How does a binder grip a short loop set between helices, where a proline and a tyrosine offer rings to lean on and the neighbouring glycines offer only backbone? That is the problem posed by this site on a DUF3263 domain-containing protein from Rhodococcus, and the binder here is a nanobody.

Target sequence: MHLKNRKSHVLADTNDRFDRQMLEFALRWHPYGGGSSRLIFEEFGMDAPTYFSKLARILDADRSITSEKTRAAIRGVCAVRLHR

Starting nanobody: QVQLQESGGGLVQAGGSLRLSCAASGRPVRNMIVGWYRQAPGKEREFVATILLNGITNYADSVKGRFTISRDNAKNTVYLQMNSLKPEDTAVYYCAAADTFDDPELPYRASGYDYWGQGTQVTVSS

Backbone model:
């Protein structure tokens, strides 16, 4: 469980810095609606549907957010924002 | 569009209880951040309680321990249970909602909310 987790951590540090920023943004903003379209564009240069689609995929692949309640809350925000 | 309607206000003796309801239409209440505000005559509208999308609740210090905000998704309604009422709680109570906030302070400020009800009067007699 040691070197495999370290390889995953290296990928997060190198290839997934953008993904980590998206997760951190989601952690900060999910209680408040997940960030307005304006704020998301200012932070990531993408529209809200693109951001929430990528966020949903990142949540499924990255288990660094260990609270299942928090993960479920973020998924709920993604669902709301993608079905508008 | 989103419409909010408060009910459950009235006259109650000090120490009594009331439950206010905020019925939403046009949008599921589970998809909104909802707050309660109140305004006594001659005073500024003040924050009472809010419920965030993840279910976290926050209260003004003056009501903490006495008031409880909750959400019933099946009825598309947010409640404010008010216990141990005091004459100082006398005010018009307003329900407010917003889709998003880009500042964590905005749930505590009336200016942060986009949708408002008409208000319901609560009068607490001594």
């Amino acid at each position: 469980m040691h070197l495999k987790n370290r390889k995953s951590h290296v990928l997060a540090d190198t290839n997934d810095r953008f993904d980590r920023q998206m997760l951190e943004f989601a952690l900060r903003w999910h209680p408040y609606g997940g960030g307005s379209s304006r704020l998301i564009f200012e932070e990531f240069g993408m529209d809200a549907p693109t951001y929430f689609s990528k966020l949903a995929r990142i949540l499924d692949a990255d288990r660094s957010i260990t609270s299942e309640k928090t993960r479920a809350a973020i998924r709920g925000v993604c669902a709301v924002r993608l079905h508008r | 569009q989103v419409q909010l309607q408060e009910s459950g206000g009235g006259l109650v003796q000090a120490g009594g209880s009331l439950r206010l309801s905020c019925a939403a239409s046009g949008r599921p209440v589970r998809n909104m951040i909802v707050g309660w505000y109140r305004q006594a005559p001659g005073k500024e509208r003040e924050f009472v309680a809010t419920i965030l999308l993840n279910g976290i609740t926050n209260y003004a210090d003056s009501v903490k321990g006495r008031f409880t905000i909750s959400r019933d998704n099946a009825k598309n309604t947010v409640y404010l249970q008010m216990n141990s009422l005091k004459p100082e709680d006398t005010a018009v109570y307003y329900c407010a909602a917003a889709d998003t906030f880009d500042d964590p302070e905005l749930p505590y400020r009336a200016s942060g909310y986009d949708y408002w009800g008409q208000g319901t009067q609560v009068t607490v007699s001594s």

Nothing here was measured at the bench: the structures and the effects on binding are all computed predictions. Numbering is sequential along each chain, with no antibody scheme applied. Each variant is built on and compared with the baseline, meaning the best design so far, and every swap is in the binder.

## Variant 1: position 102

The swap p.Asp102Ser shortens a CDR3 residue that hydrogen-bonds to the backbone and side chain of target Ser36 and rests against target Leu39. It is predicted to be harmful, so the starting design remains the baseline. The variant has no reliable pose to inspect, but serine plausibly lacks the reach and charge to replace the carboxylate.

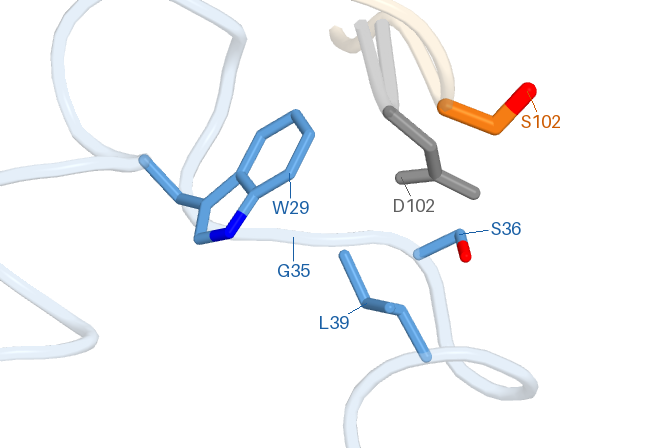
The swap p.Asp102Ser, with the old side chain in gray, the new one in orange, and target Trp29, Gly35, Ser36 and Leu39 in blue. Dashes in these pictures mark polar contacts in a single prediction; the text counts only contacts that most of the models share.

## Variant 2: position 52

In CDR2, p.Leu52Trp enlarges a side chain that lies against target Pro31 and Tyr32. This variant comes out far behind in the prediction and is dropped. No trustworthy complex emerges, so it is only an inference that the indole is too bulky for the space beside those rings.

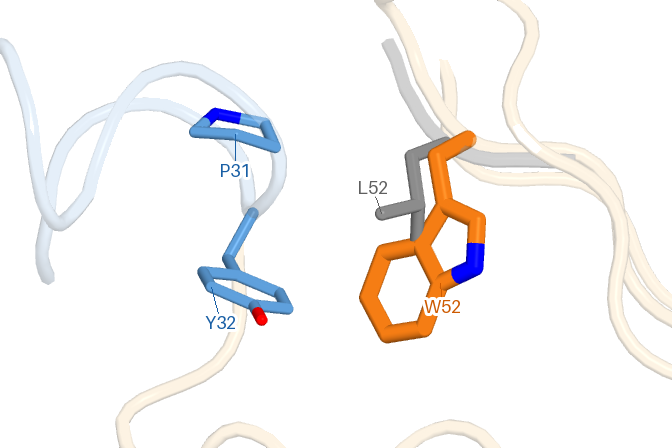
A close-up of p.Leu52Trp with target Pro31 and Tyr32.

## Variant 3: positions 102 and 104

Here p.Asp102Thr replaces the partner of target Ser36 and Leu39, while p.Pro104Lys replaces a CDR3 proline nestled against target Trp29 and Tyr32. The pair is predicted to be harmful, and neither swap is kept.

Binder Thr102 touches Ser36 without the former hydrogen bonds or the Leu39 contact. Lys104 still meets the aromatic rings, and binder Thr100 gains a hydrogen bond to the Tyr32 backbone. Losing aspartate's bonds is a likely cost, consistent with the serine result, though the lysine may contribute.

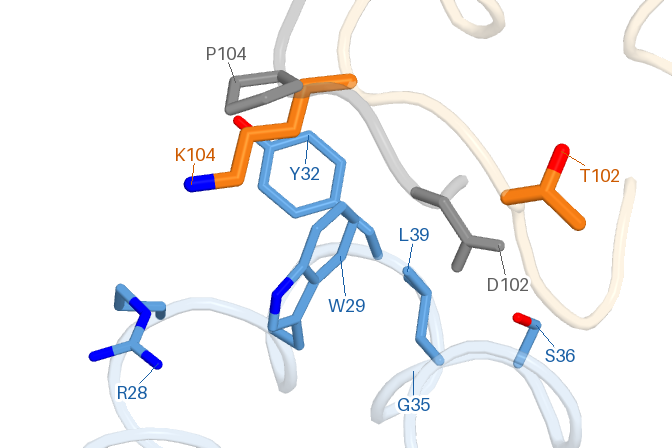
The swaps p.Asp102Thr and p.Pro104Lys near target Trp29, Tyr32, Ser36 and Leu39.

## Variant 4: positions 27 and 100

This variant combines p.Arg27Ala, at a CDR1 position with no persistent target contact, and p.Thr100Pro, where CDR3 touches target Gly33. It falls far behind in the prediction and is set aside. Its placement on the target is uncertain. Proline removes a backbone NH and restricts the chain, which could distort CDR3, but the effects of the two swaps are not separated.

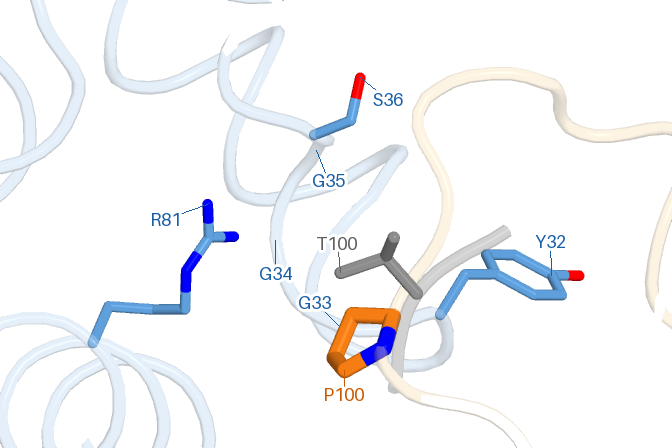
The swap p.Thr100Pro, laid onto the earlier design's pose, with target Tyr32 through Ser36 and Arg81.

## Variant 5: positions 53 and 99

The swaps are p.Leu53Ile and p.Asp99Glu. Binder Leu53, in CDR2, makes a main-chain hydrogen bond with target Pro31 and sits against Pro31 and Gly33, while Asp99 in CDR3 only grazes target Tyr32 and Gly33. Together the swaps are predicted to be helpful, and both enter the baseline.

Ile53 retains the bond and the packing with Pro31 but loses Gly33, and Glu99 remains peripheral. These contacts do not explain the gain, and neither swap can be credited alone.

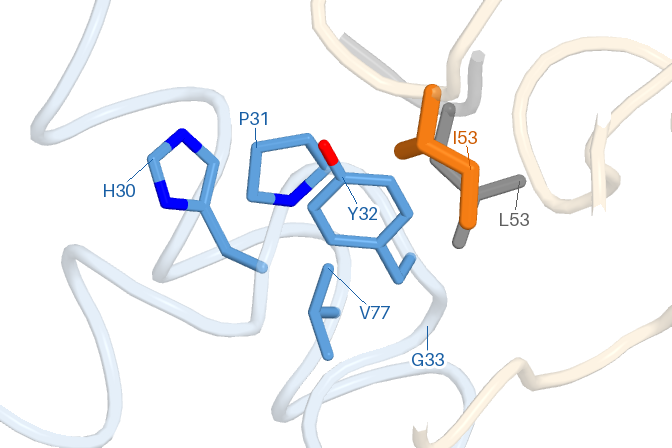
The swap p.Leu53Ile beside target His30, Pro31, Tyr32, Gly33 and Val77.

## Variant 6: positions 27 and 52

Now p.Arg27Lys, at a residue that brushes target Val80, accompanies p.Leu52Trp, at the leucine facing target Pro31 and Tyr32. The combination is predicted to be very harmful, leaving the baseline unchanged. Again there is no dependable pose. Tryptophan is the likelier cause, since it produced a large setback by itself.

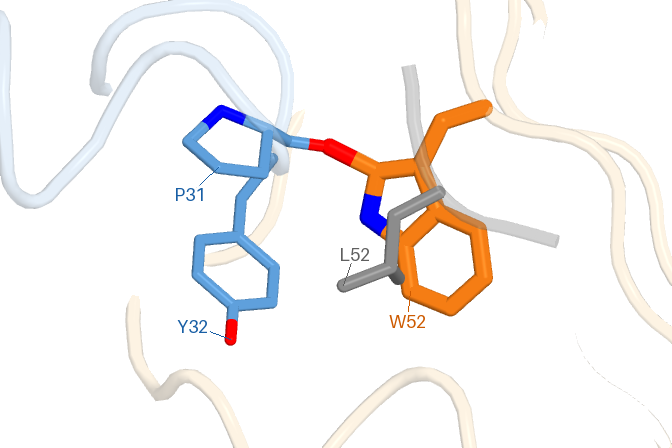
The swap p.Leu52Trp in this variant, with target Pro31 and Tyr32.

## Variant 7: position 107

With p.Pro107Asp, a carboxylate replaces a CDR3 proline that leans on target Tyr32. The variant comes out behind in the prediction, so proline stays. Asp107 makes no lasting target contact, and binder Asp102 loses its packing against target Ser36. Proline probably supplies both a nonpolar face for the tyrosine ring and stiffness that positions the rest of the loop.

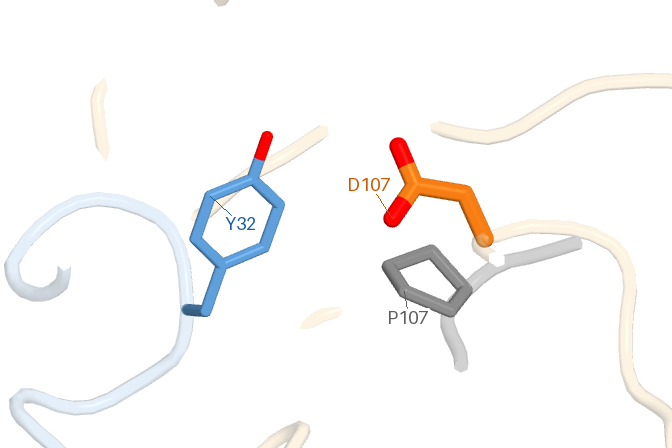
The swap p.Pro107Asp and target Tyr32, with the old binder laid onto the new pose.

## Variant 8: position 101

The swap p.Phe101Met changes a CDR3 residue that both presses against target Tyr32 and bonds to it backbone to backbone. It comes out ahead in the prediction and is carried forward. Methionine preserves both kinds of interaction, so the contacts leave the gain unexplained. A flexible chain may simply fit more easily here than a rigid ring.

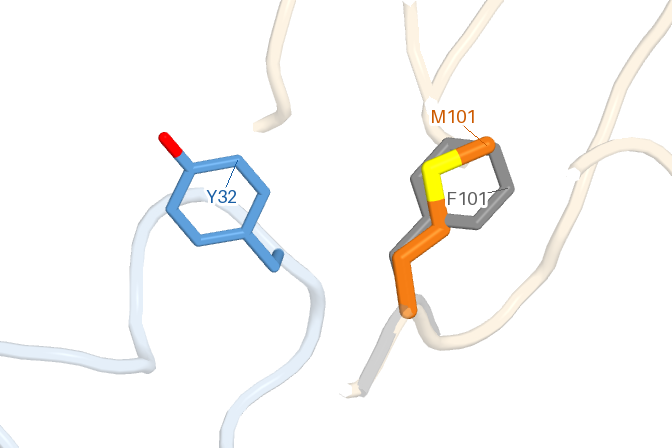
A view of p.Phe101Met next to target Tyr32.

## Variant 9: position 31

In CDR1, p.Asn31Gly removes a side chain resting on target Val80. This is predicted to be helpful, and Gly31 joins the baseline.

Glycine hardly reaches Val80, but binder Arg30 now settles against it. Binder Met101 meanwhile stops packing against target Tyr32 while keeping its backbone bond. Glycine's conformational freedom may let CDR1 sit more comfortably against the target helix.

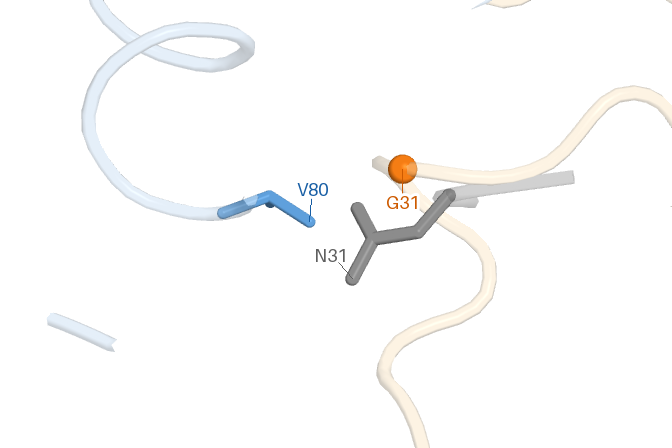
The swap p.Asn31Gly with target Val80.

## Variant 10: positions 54 and 101

Here p.Asn54Asp puts a charge on a CDR2 residue touching target Pro31, and p.Met101Tyr puts a ring on the residue bonded to the target's Tyr32 backbone. The prediction places this variant far behind, and both swaps are discarded.

Asp54 touches target His30 as well as Pro31, and Tyr101 keeps the bond and adds packing against Tyr32. However, binder Thr100 loses contact with target Gly35 and Ser36. Partly burying a charge or displacing CDR3 could each be responsible.

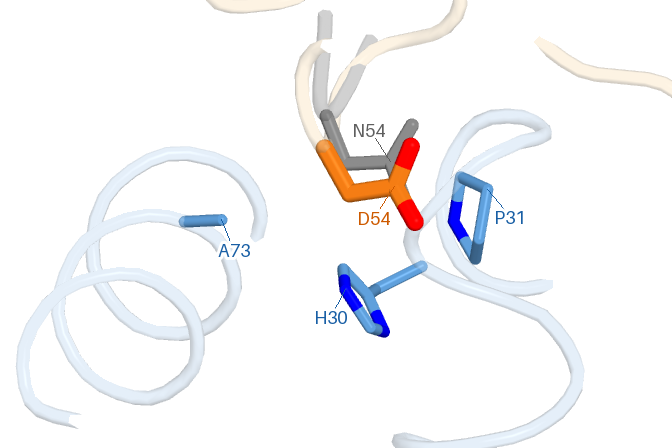
The swap p.Asn54Asp among target His30, Pro31 and Ala73.

## Variant 11: position 54

Made alone, p.Asn54Leu exchanges the amide next to target Pro31 for a branched hydrocarbon. It is predicted to be strongly harmful, so asparagine remains. Leu54 meets target His30 and Ala73 instead of Pro31, and binder Arg30 loses its hold on target Val80. The leucine may need a different niche, shifting the binder as it finds one.

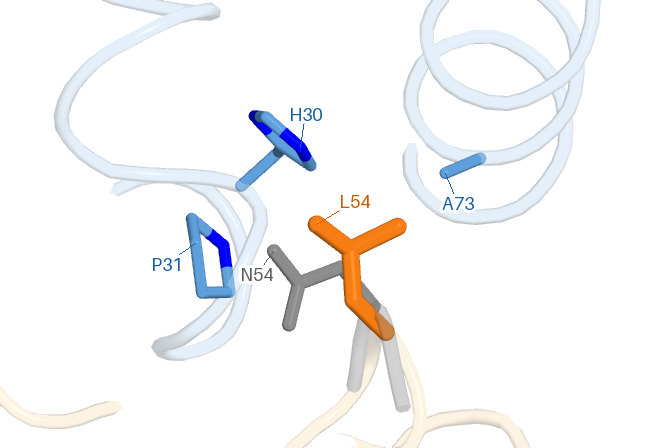
A close-up of p.Asn54Leu with target His30, Pro31 and Ala73.

## Variant 12: position 103

The swap p.Asp103Glu lengthens a CDR3 acid that only skims target Trp29. It is predicted to be harmless, but offers no clear gain and is not adopted. Glu103 is just as marginal a contact, although binder Met101 regains packing against target Tyr32. An edge position probably has room for either acid.

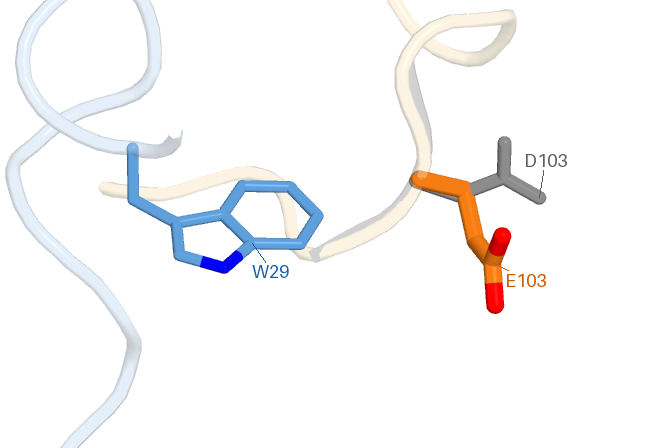
The swap p.Asp103Glu beside target Trp29.

## Variant 13: positions 27 and 30

The swaps p.Arg27Ser and p.Arg30Ser strip positive charge from CDR1, where Arg27 lightly touches target Val80 and His83 and Arg30 lies against Val80. The variant comes out about level in the prediction, and the baseline keeps its arginines. Neither serine holds a contact with the target, which suggests that these arginine contacts contribute little.

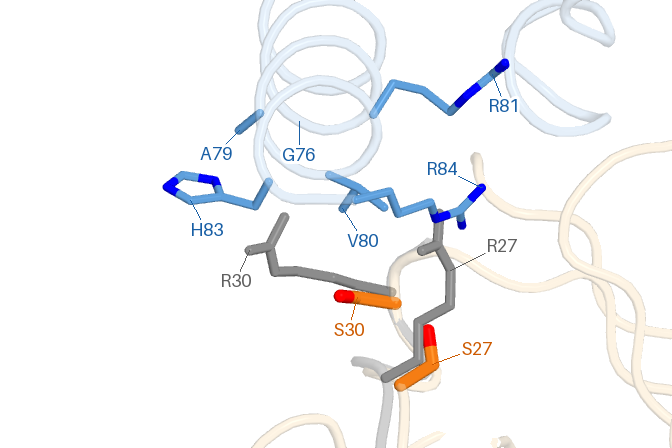
The swaps p.Arg27Ser and p.Arg30Ser near target Ala79, Val80, His83 and Arg84.

## Variant 14: position 100

With p.Thr100Ile, the residue lying along target Gly33, Gly35 and Ser36 loses its hydroxyl and grows. The swap is predicted to be harmless but no improvement, so threonine is retained. Ile100 contacts target Ser36 and Arg81, while binder Arg30 comes off target Val80. Both side chains are beta-branched and may support a similar loop shape, with one set of contacts traded for another.

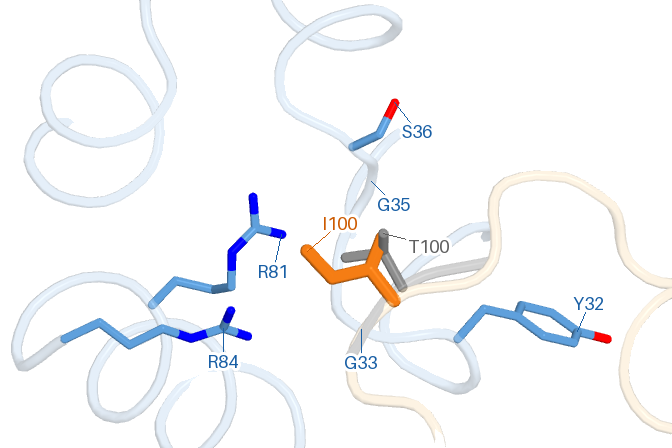
A view of p.Thr100Ile with target Gly33, Gly35, Ser36 and Arg81.

## Variant 15: position 33

The swap p.Ile33Val trims a CDR1 side chain that abuts target Tyr32. In the prediction it is neither clearly ahead nor behind, and isoleucine stays. Valine still reaches the tyrosine, so the extra carbon appears dispensable.

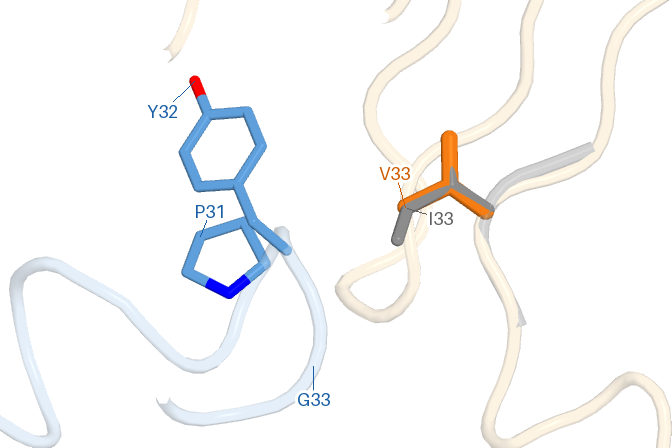
The swap p.Ile33Val with target Pro31, Tyr32 and Gly33.

## Variant 16: position 54

In p.Asn54Pro, a ring replaces the asparagine that touches target Pro31. This is predicted to be harmless, roughly tying with the baseline, which is kept. Pro54 maintains the Pro31 contact without picking up target His30, unlike aspartate and leucine. That pattern suggests that staying in asparagine's footprint matters more than having its amide.

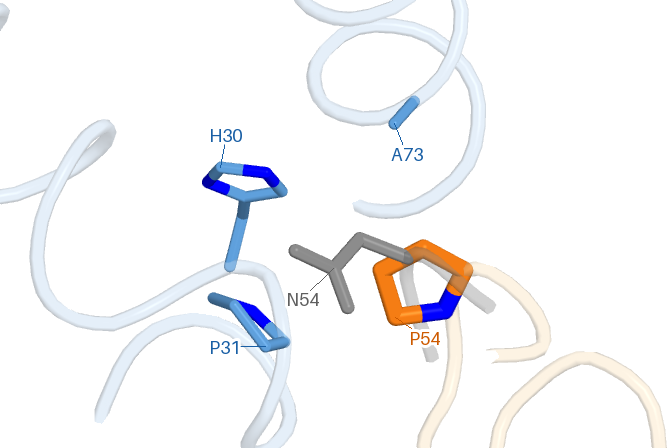
The swap p.Asn54Pro alongside target His30, Pro31 and Ala73.

## What the predictions favor

The best design overall is variant 9, which carries p.Asn31Gly, p.Leu53Ile, p.Asp99Glu and p.Phe101Met. It comes out far ahead of the start in the prediction, and its interface is modelled with confidence.

Final nanobody: QVQLQESGGGLVQAGGSLRLSCAASGRPVRGMIVGWYRQAPGKEREFVATILINGITNYADSVKGRFTISRDNAKNTVYLQMNSLKPEDTAVYYCAAAETMDDPELPYRASGYDYWGQGTQVTVSS

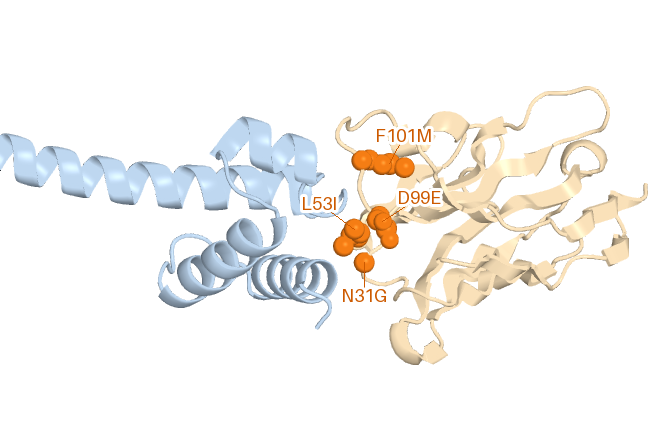
The whole final complex, with the target in pale blue, the binder in pale orange and the side chains that differ from the start as orange spheres.

The predictions favor a binder that surrounds target Pro31 and Tyr32 with moderately sized nonpolar side chains and hydrogen-bonds to their backbone. On the binder, that means isoleucine or valine at 33, leucine at 52 and proline at 107, with Pro104 also reaching target Trp29. Ile53 and Met101 supply the main-chain bonds. Methionine is preferred to phenylalanine at 101, whereas Ile53 is supported only together with Glu99.

Beside target Ser36, the favored partner is the hydrogen-bonding aspartate at binder position 102. Elsewhere on the binder, glycine is preferred to asparagine at 31, threonine or isoleucine suits 100, and asparagine or proline suits 54. The rim looks more forgiving, accepting serines at 27 and 30 and either acid at 103.

The predictions argue against tryptophan at 52, leucine at 54, serine at 102 and aspartate at 107. Pro100, Thr102, Lys104, Asp54 and Tyr101 also deserve caution, although each appears only in a double swap. Throughout, a good modelled fit around the target loop seems to matter more than added bulk or extra contacts at its edge.